# Fitting an antibody to a plant CDGSH protein

How do you grip a surface where greasy side chains sit right beside charged ones? That is the problem posed by our target, an iron-binding CDGSH-type zinc finger protein from green plants. Its loops and strands mix leucines and prolines with lysines and an aspartate. Burying hydrocarbon generally pays, while stripping water from a charge has a cost.

The target sequence is: PRHPRLPPTDQPTHPSPGRVRARRGLVAVRAEAGVGGINPSIRKEEEKVVDTVLAGELSKPLTPYCRCWRSGTFPLCDGSHLKHNKATGDNVGPLLVKK

The starting antibody Fv is: VH: QVQLVQSGAEVKKPGASVKVSCKAFGYTITYDLMHWVRQAPGQGLEWVGWIFPLDGTTNYAQKFQGRVTMTRDTSISTAYMELSRLRSDDTAVYYCARQNLLLVDKDFLDYWGQGTMVTVSS VL: DIQMTQSPSSVSASVGDRVTIACRASQSVTNMLNWYQQRPGKAPQLLIYAADILESGVPSRFSGSGSGTDFTLTINSLQPEDFATYYCQQSYGYKWTFGGGTKLEIK

Computed backbone of the complex, before any changes:
């Protein structure tokens, strides 16, 4: 599943002659660095984002954990998956951990 | 707009059962907790328990264990609470109320039904 | 279960008064304490959550404070629409509990 957001149509790149349109309102989301990452912004200073949870120490009977990589309370769910799904047509939901 | 609409008032004899319904409008009940809270005439609020409609998991106050059964039918956006072996001190208004489970900061009851009066008298 | 004790059970006050309602938990509930307002004949409505955060649309004359076991709801400059019953409720425990309520009556 590719991201449907901004597929390439006008290829902003090091180009064939006659195609580079300089403009400041044009979309240039990414250079061709391969497939975009799943995690856009969470704890990018760490080599790898890994969290551990002790299920027996959870305070709630049901605890939702983020699977959209957009939560402002990561690794806990804050409902950001709802906004993400609306924008992208995706169907991401949290992981629910039962105590 | 989120709205919870409950079934109408019930009059029951001691020993009978009552089943109260709570139909939700304006949201999908599947992923949120539905709580039940009761209030005897002139008295305070008493938590009965909750159901998680996705899988039917329940959590009941100790006082009601063995007498209360909470169920749901997600296809019609409706939750149910059944209380059996009724006695006169079960006379109360029974409310359904929503907790948004999918948000870590939402550990409260944000929308309430209008209440269902259940009267238990001989 | 975590017991919630409210005091006073009732209070008479006049419009413009400052009213304080106390709620005490039998063990720490951290900040996981909510306040509800119930007008006669109506369902309760959320007023304050997480001890001190006002729900959207709640007038600024309402405030909450406390953490752990001792909590306070304060109404500054009481208005006619504030005459109602107020309940605290803890959401820390596996099972939720309400305080006994405080009825606020017009003097």

Every structure and effect described here comes from computational prediction, not measurement. Numbering runs sequentially along each chain, and antibody residues are marked VH or VL. Each round mutates the best design so far, called the reference.

## The heavy-chain loops and their CDR-L3 neighbour

Problem 1: Relative to the reference, would VH L33V with VH L102Y be expected to raise or lower binding?

Solution: Neither; predicted binding is about the same. VH residue 33 only grazes target L62 either way. In CDR-H3, the tyrosine keeps leucine's contact with target P94, adds P64, C77 and H81, and forms a backbone hydrogen bond with G79. Why these additions bring no gain is unclear. The starting design remains the reference.

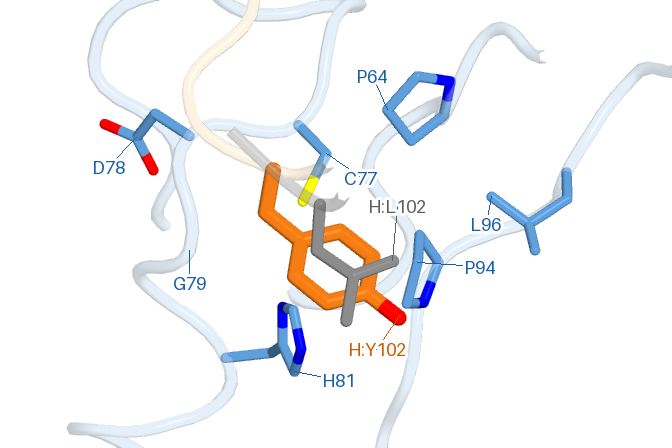
VH L102Y near target P64, C77, H81 and P94, with the old side chain gray, the new one orange and target residues blue. The close-ups each come from a single predicted structure, whose polar contacts are dashed; the text counts only contacts that most of the models share.

Problem 2: Would VH D55I with VH L101V help or hurt the interaction?

Solution: Hurt, the prediction says. In the reference, VH D55 in CDR-H2 forms a salt bridge with target K98, and VH L101 rests against target L62. The mutant cannot be placed reliably. Isoleucine has no charge to offer the lysine, which is a plausible cause, though neither mutation is tested alone.

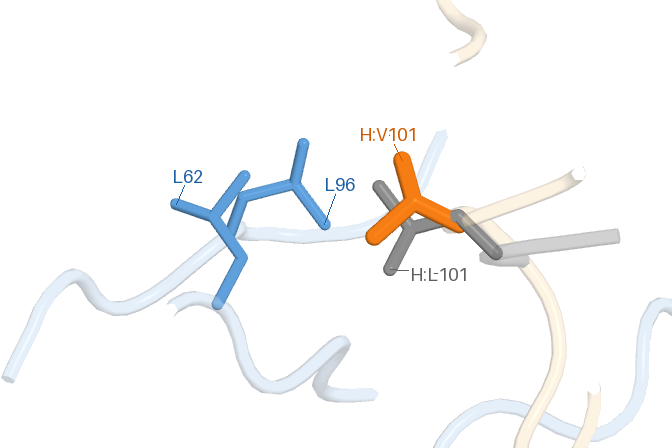
VH L101V beside target L62 and L96.

Problem 3: Does VH W50S with VH D55K render the antibody less effective at binding?

Solution: Yes, it is predicted to be far less effective. VH W50 normally covers target P61 and L62. No trustworthy pose emerges, but serine presumably gives up that cover, while lysine puts a positive charge where target K98 had a negative partner.

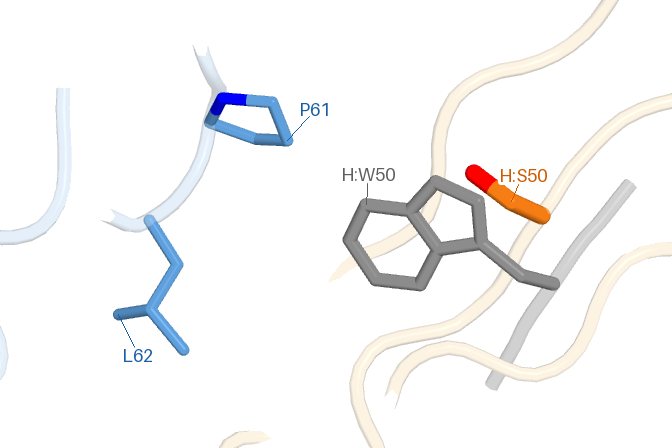
VH W50S beside target P61 and L62.

Problem 4: Can we tell whether VH D105G with VL W96M damages the interface?

Solution: Yes, predicted binding suffers. Neither original residue touches the target consistently, and the mutant's placement is uncertain, so contacts do not explain this. These residues may help shape their loops.

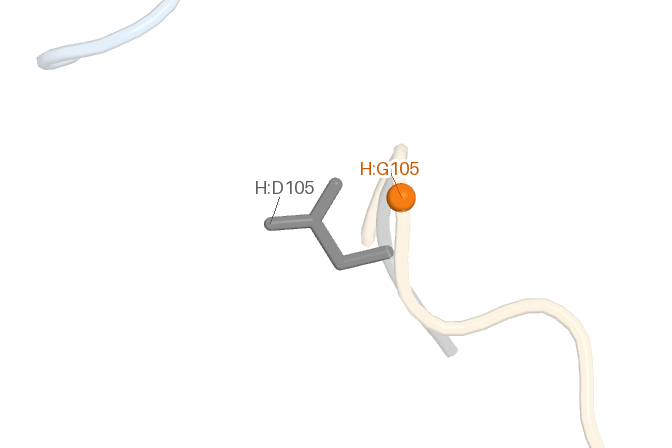
VH D105G, with no target residue close enough to draw.

Problem 5: Does VH F52A with VL Y94W favour or disfavour binding?

Solution: It disfavours binding in the model. VH F52 lies against target L62 and L96, and VL Y94 in CDR-L3 meets target P61. Without a dependable mutant structure, we can only infer that alanine leaves a gap, tryptophan fits poorly, or both.

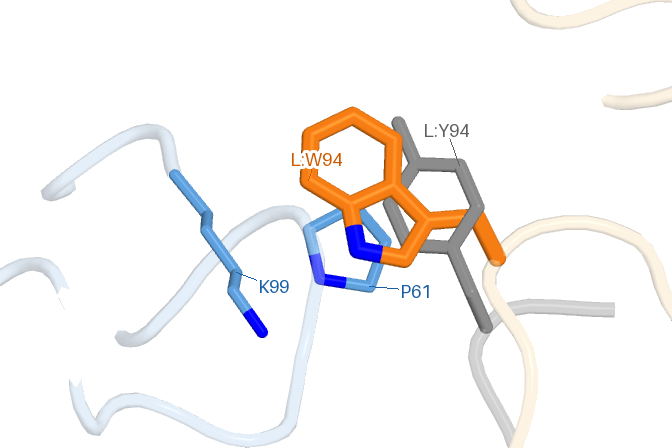
VL Y94W near target P61 and K99.

Problem 6: Should VH T57W with VH L102W raise or lower binding relative to the reference?

Solution: Raise it, according to the prediction. VH residue 57 trades a hydrogen bond to target K98 for packing against P61, L62 and K98, and a broad ring plausibly suits this stretch of exposed hydrocarbon. VH W102 reaches target C77 and H81 as well as P94.

Nearby, VL Y94 gains a hydrogen bond to the backbone of target K99, and VH D107 settles against target K60, while VH W50 loses target L62. Both mutations enter the new reference.

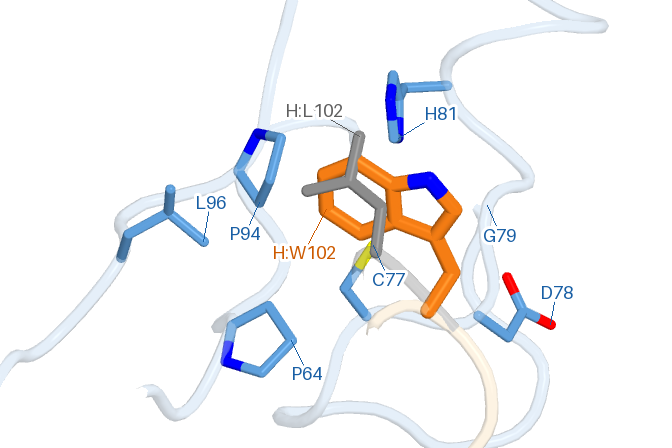
VH L102W near target C77, H81 and P94.

## CDR-H3 and the surface around target L62 and D78

Problem 7: Would VH L101V with VH L103I help or hurt?

Solution: Help, as modelled. VH V101 keeps target L62 and adds L96, while VH I103 sits against target D78, which leucine only brushed. VH W57 also gains target K99, although VH F52 loses target L96 and VH W102 loses target C77.

Side chains that branch close to the backbone may fit this loop better. Valine's presence in an improved design also points suspicion at VH D55I in round 2. Both mutations are carried forward.

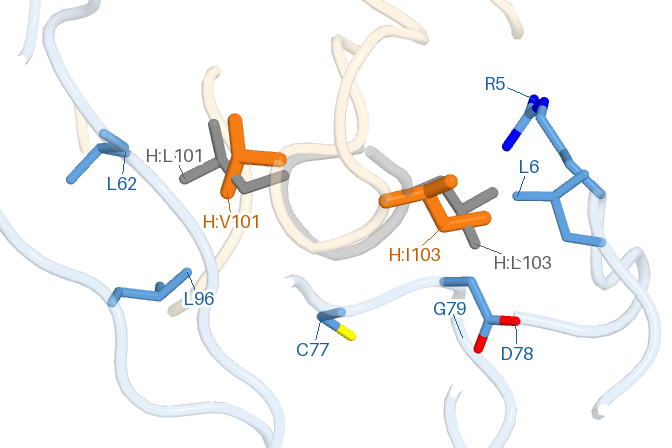
VH L101V and L103I near target L62, D78 and L96, with the old binder laid onto the new pose.

Problem 8: Does VH V101L with VL Y94E make the antibody less effective?

Solution: Yes, computed binding is much weaker. VL Y94 contacts target P61 and K99 and hydrogen-bonds to the K99 backbone, whereas glutamate scarcely reaches P61. Leucine at VH 101 keeps target L62 but loses L96. VH W57 and I103 also let go of target K99 and D78, respectively. The missing tyrosine probably matters, but its share cannot be separated.

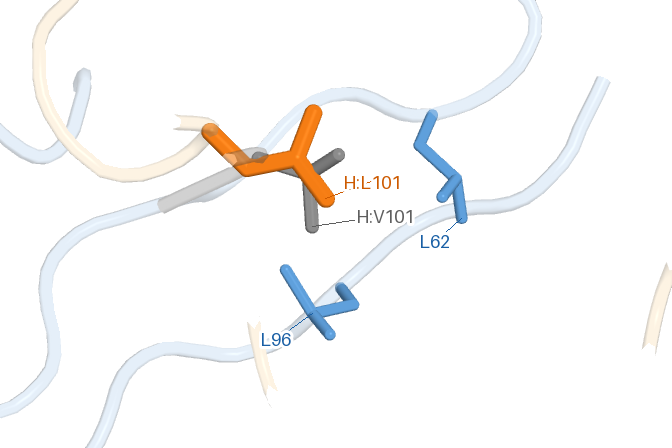
VH V101L beside target L62 and L96.

Problem 9: Does VH V101R with VH I103K damage the interface?

Solution: Yes, binding is expected to suffer badly. Arginine still touches target L62 and adds a hydrogen bond to its backbone, but loses L96. Lysine lies against target D78, as isoleucine did, without forming a salt bridge. The likely cost is bringing unpaired charges into the interface, one of them among leucines.

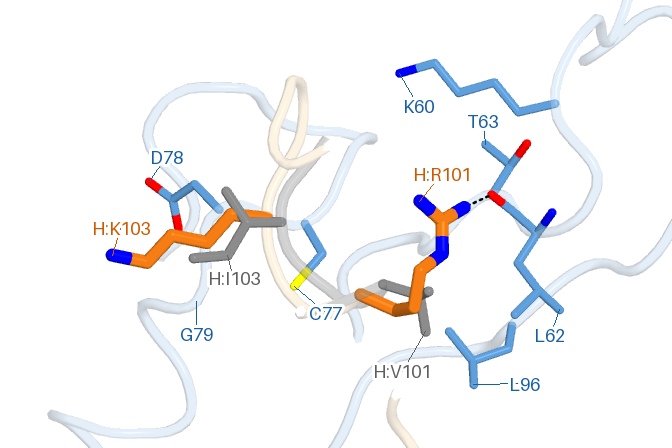
VH V101R and I103K near target K60, L62, D78 and L96.

Problem 10: Does VH I103Q with VH V104G favour or disfavour binding?

Solution: It does neither in the prediction. Glutamine stays against target D78 and hydrogen-bonds to its backbone. Glycine gives up valine's contact with target L76, keeps the backbone bond to C77 and gains one to K60. New hydrogen bonds may offset lost packing. The reference stands.

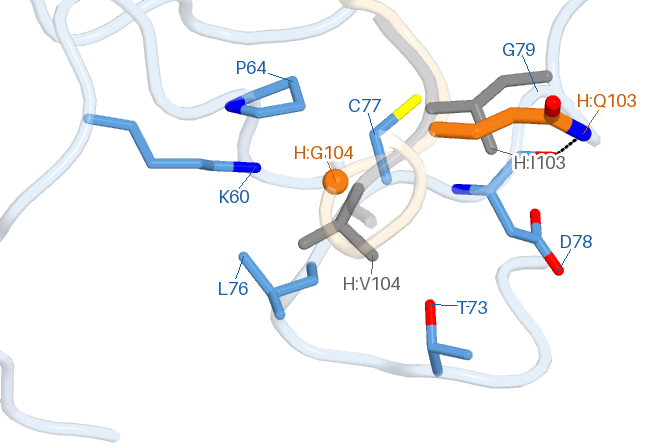
VH I103Q and V104G near target K60, L76, C77 and D78.

Problem 11: Would VH W102I with VH I103S be expected to raise or lower binding?

Solution: Neither; modelled binding hardly moves. VH W102 spans target G79, H81, L82 and P94, while isoleucine retains only H81 and P94. Serine keeps the contact with target D78 and hydrogen-bonds to the G79 backbone. A large ring at VH 102 appears dispensable, but neither mutation is kept.

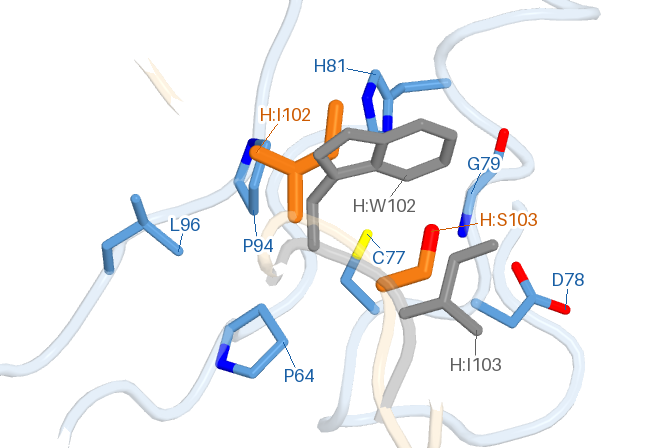
VH W102I and I103S near target D78, G79, H81 and P94.

Problem 12: Would VH W57D with VH I103S help or hurt the interaction?

Solution: Hurt, by the model's estimate. Aspartate forms a salt bridge with target K98 but abandons tryptophan's spread over P61, L62, K98 and K99. VL Y94 also loses its hydrogen bond to target K99. Serine still meets target D78 and is tolerated in round 11, so the lost tryptophan is the likelier cause.

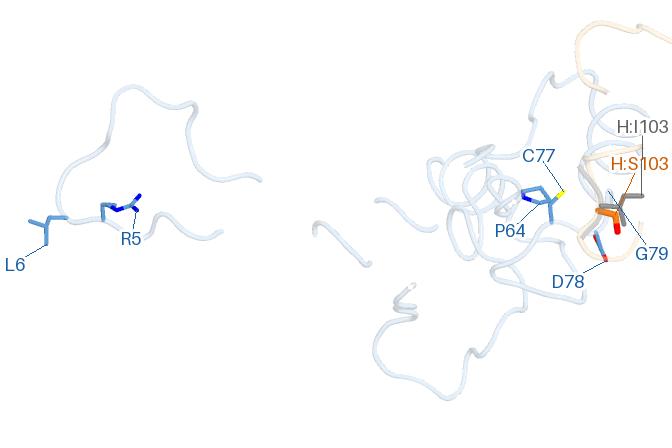
VH I103S near target C77, D78 and G79.

## CDR-H3 and the flanking CDR1 loops

Problem 13: Does VH N100W with VH D105Y render the antibody less effective?

Solution: No, it is predicted to be about equally effective. VH N100 has no stable contact, whereas tryptophan reaches target L82. VH residue 105 goes from skimming target K60 to leaning on the target's histidine H3. These seemingly peripheral contacts may be worth little, and the reference is unchanged.

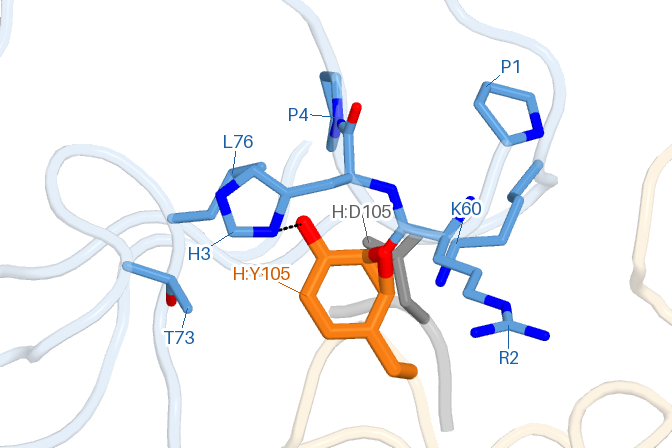
VH D105Y near target residues H3, K60, T73 and L76.

Problem 14: Can we tell whether VH W102S with VL M32D damages the interface?

Solution: It does not; predicted binding benefits. In CDR-L1, VL M32 merely rests against target K60, while aspartate forms a salt bridge with it. Serine at VH 102 retains only target P94. Elsewhere, VH F52 regains target L96 and VH W57 loses target K99.

Since VH 102 accepts varied side chains, the new charge pair is an appealing explanation, though it is not tested alone. Both mutations join the reference.

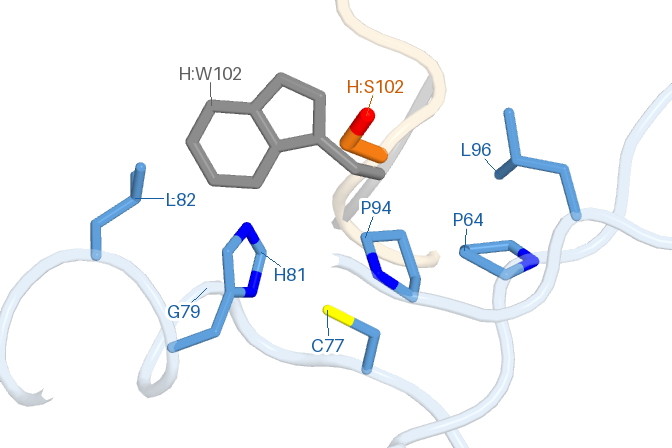
VH W102S near target G79, H81, L82 and P94.

Problem 15: Does VH Y31A with VH I103L favour or disfavour binding?

Solution: It strongly disfavours predicted binding. VH residue 31 hardly reaches target L96 in either form. Leucine keeps target D78 but loses isoleucine's contact with G79, while VH V101 gains target L96. Such small shifts do not explain so large a drop, and altered loop shape is only a possibility.

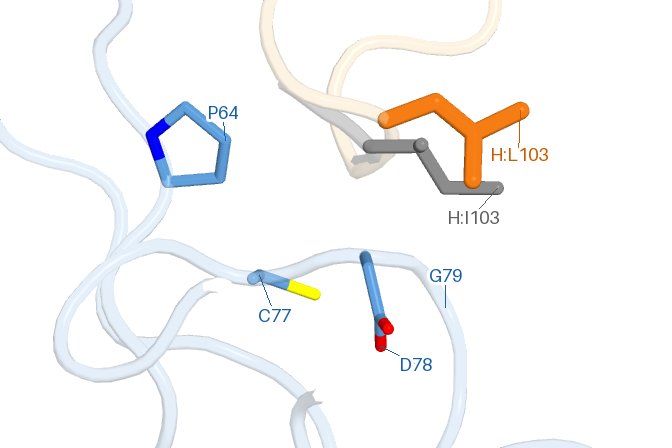
VH I103L near target C77, D78 and G79.

## The whole interface

The best design comes from round 14 and is predicted to bind far better than the start. It carries VH T57W, L101V, L102S and L103I, plus VL M32D.

Its sequence is: VH: QVQLVQSGAEVKKPGASVKVSCKAFGYTITYDLMHWVRQAPGQGLEWVGWIFPLDGWTNYAQKFQGRVTMTRDTSISTAYMELSRLRSDDTAVYYCARQNVSIVDKDFLDYWGQGTMVTVSS VL: DIQMTQSPSSVSASVGDRVTIACRASQSVTNDLNWYQQRPGKAPQLLIYAADILESGVPSRFSGSGSGTDFTLTINSLQPEDFATYYCQQSYGYKWTFGGGTKLEIK

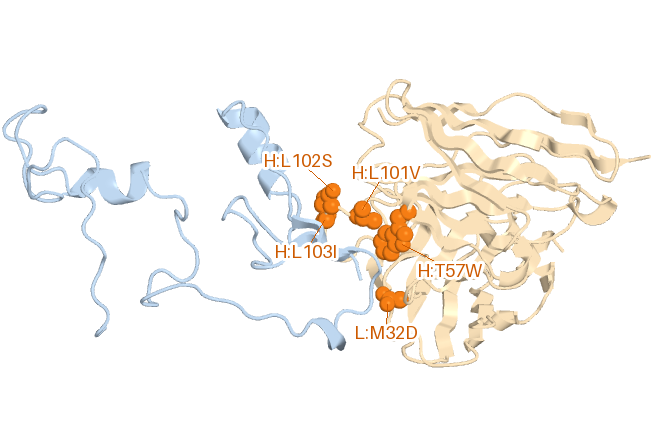
The final complex, with the target pale blue, the binder pale orange and side chains that differ from the start as orange spheres.

Because the mutations come in pairs, preferences at single positions are inferences. The predictions favour aromatic cover over target P61, L62 and L96, supplied by VH W50, F52 and W57 and VL Y94, with a compact hydrophobic residue at VH 101. They also favour acidic partners for the flanking lysines: VH D55 for target K98, and VL D32 alongside VH D107 for target K60.

In CDR-H3, the VH 104 backbone pairs with target C77, and VH 102 can be large or small. The best design has isoleucine at VH 103, where glutamine and serine appear tolerated. The predictions argue against swapping the central aromatics for small or acidic residues, placing positive charges at VH 55, 101 or 103, and assuming that a residue with little target contact is free to change.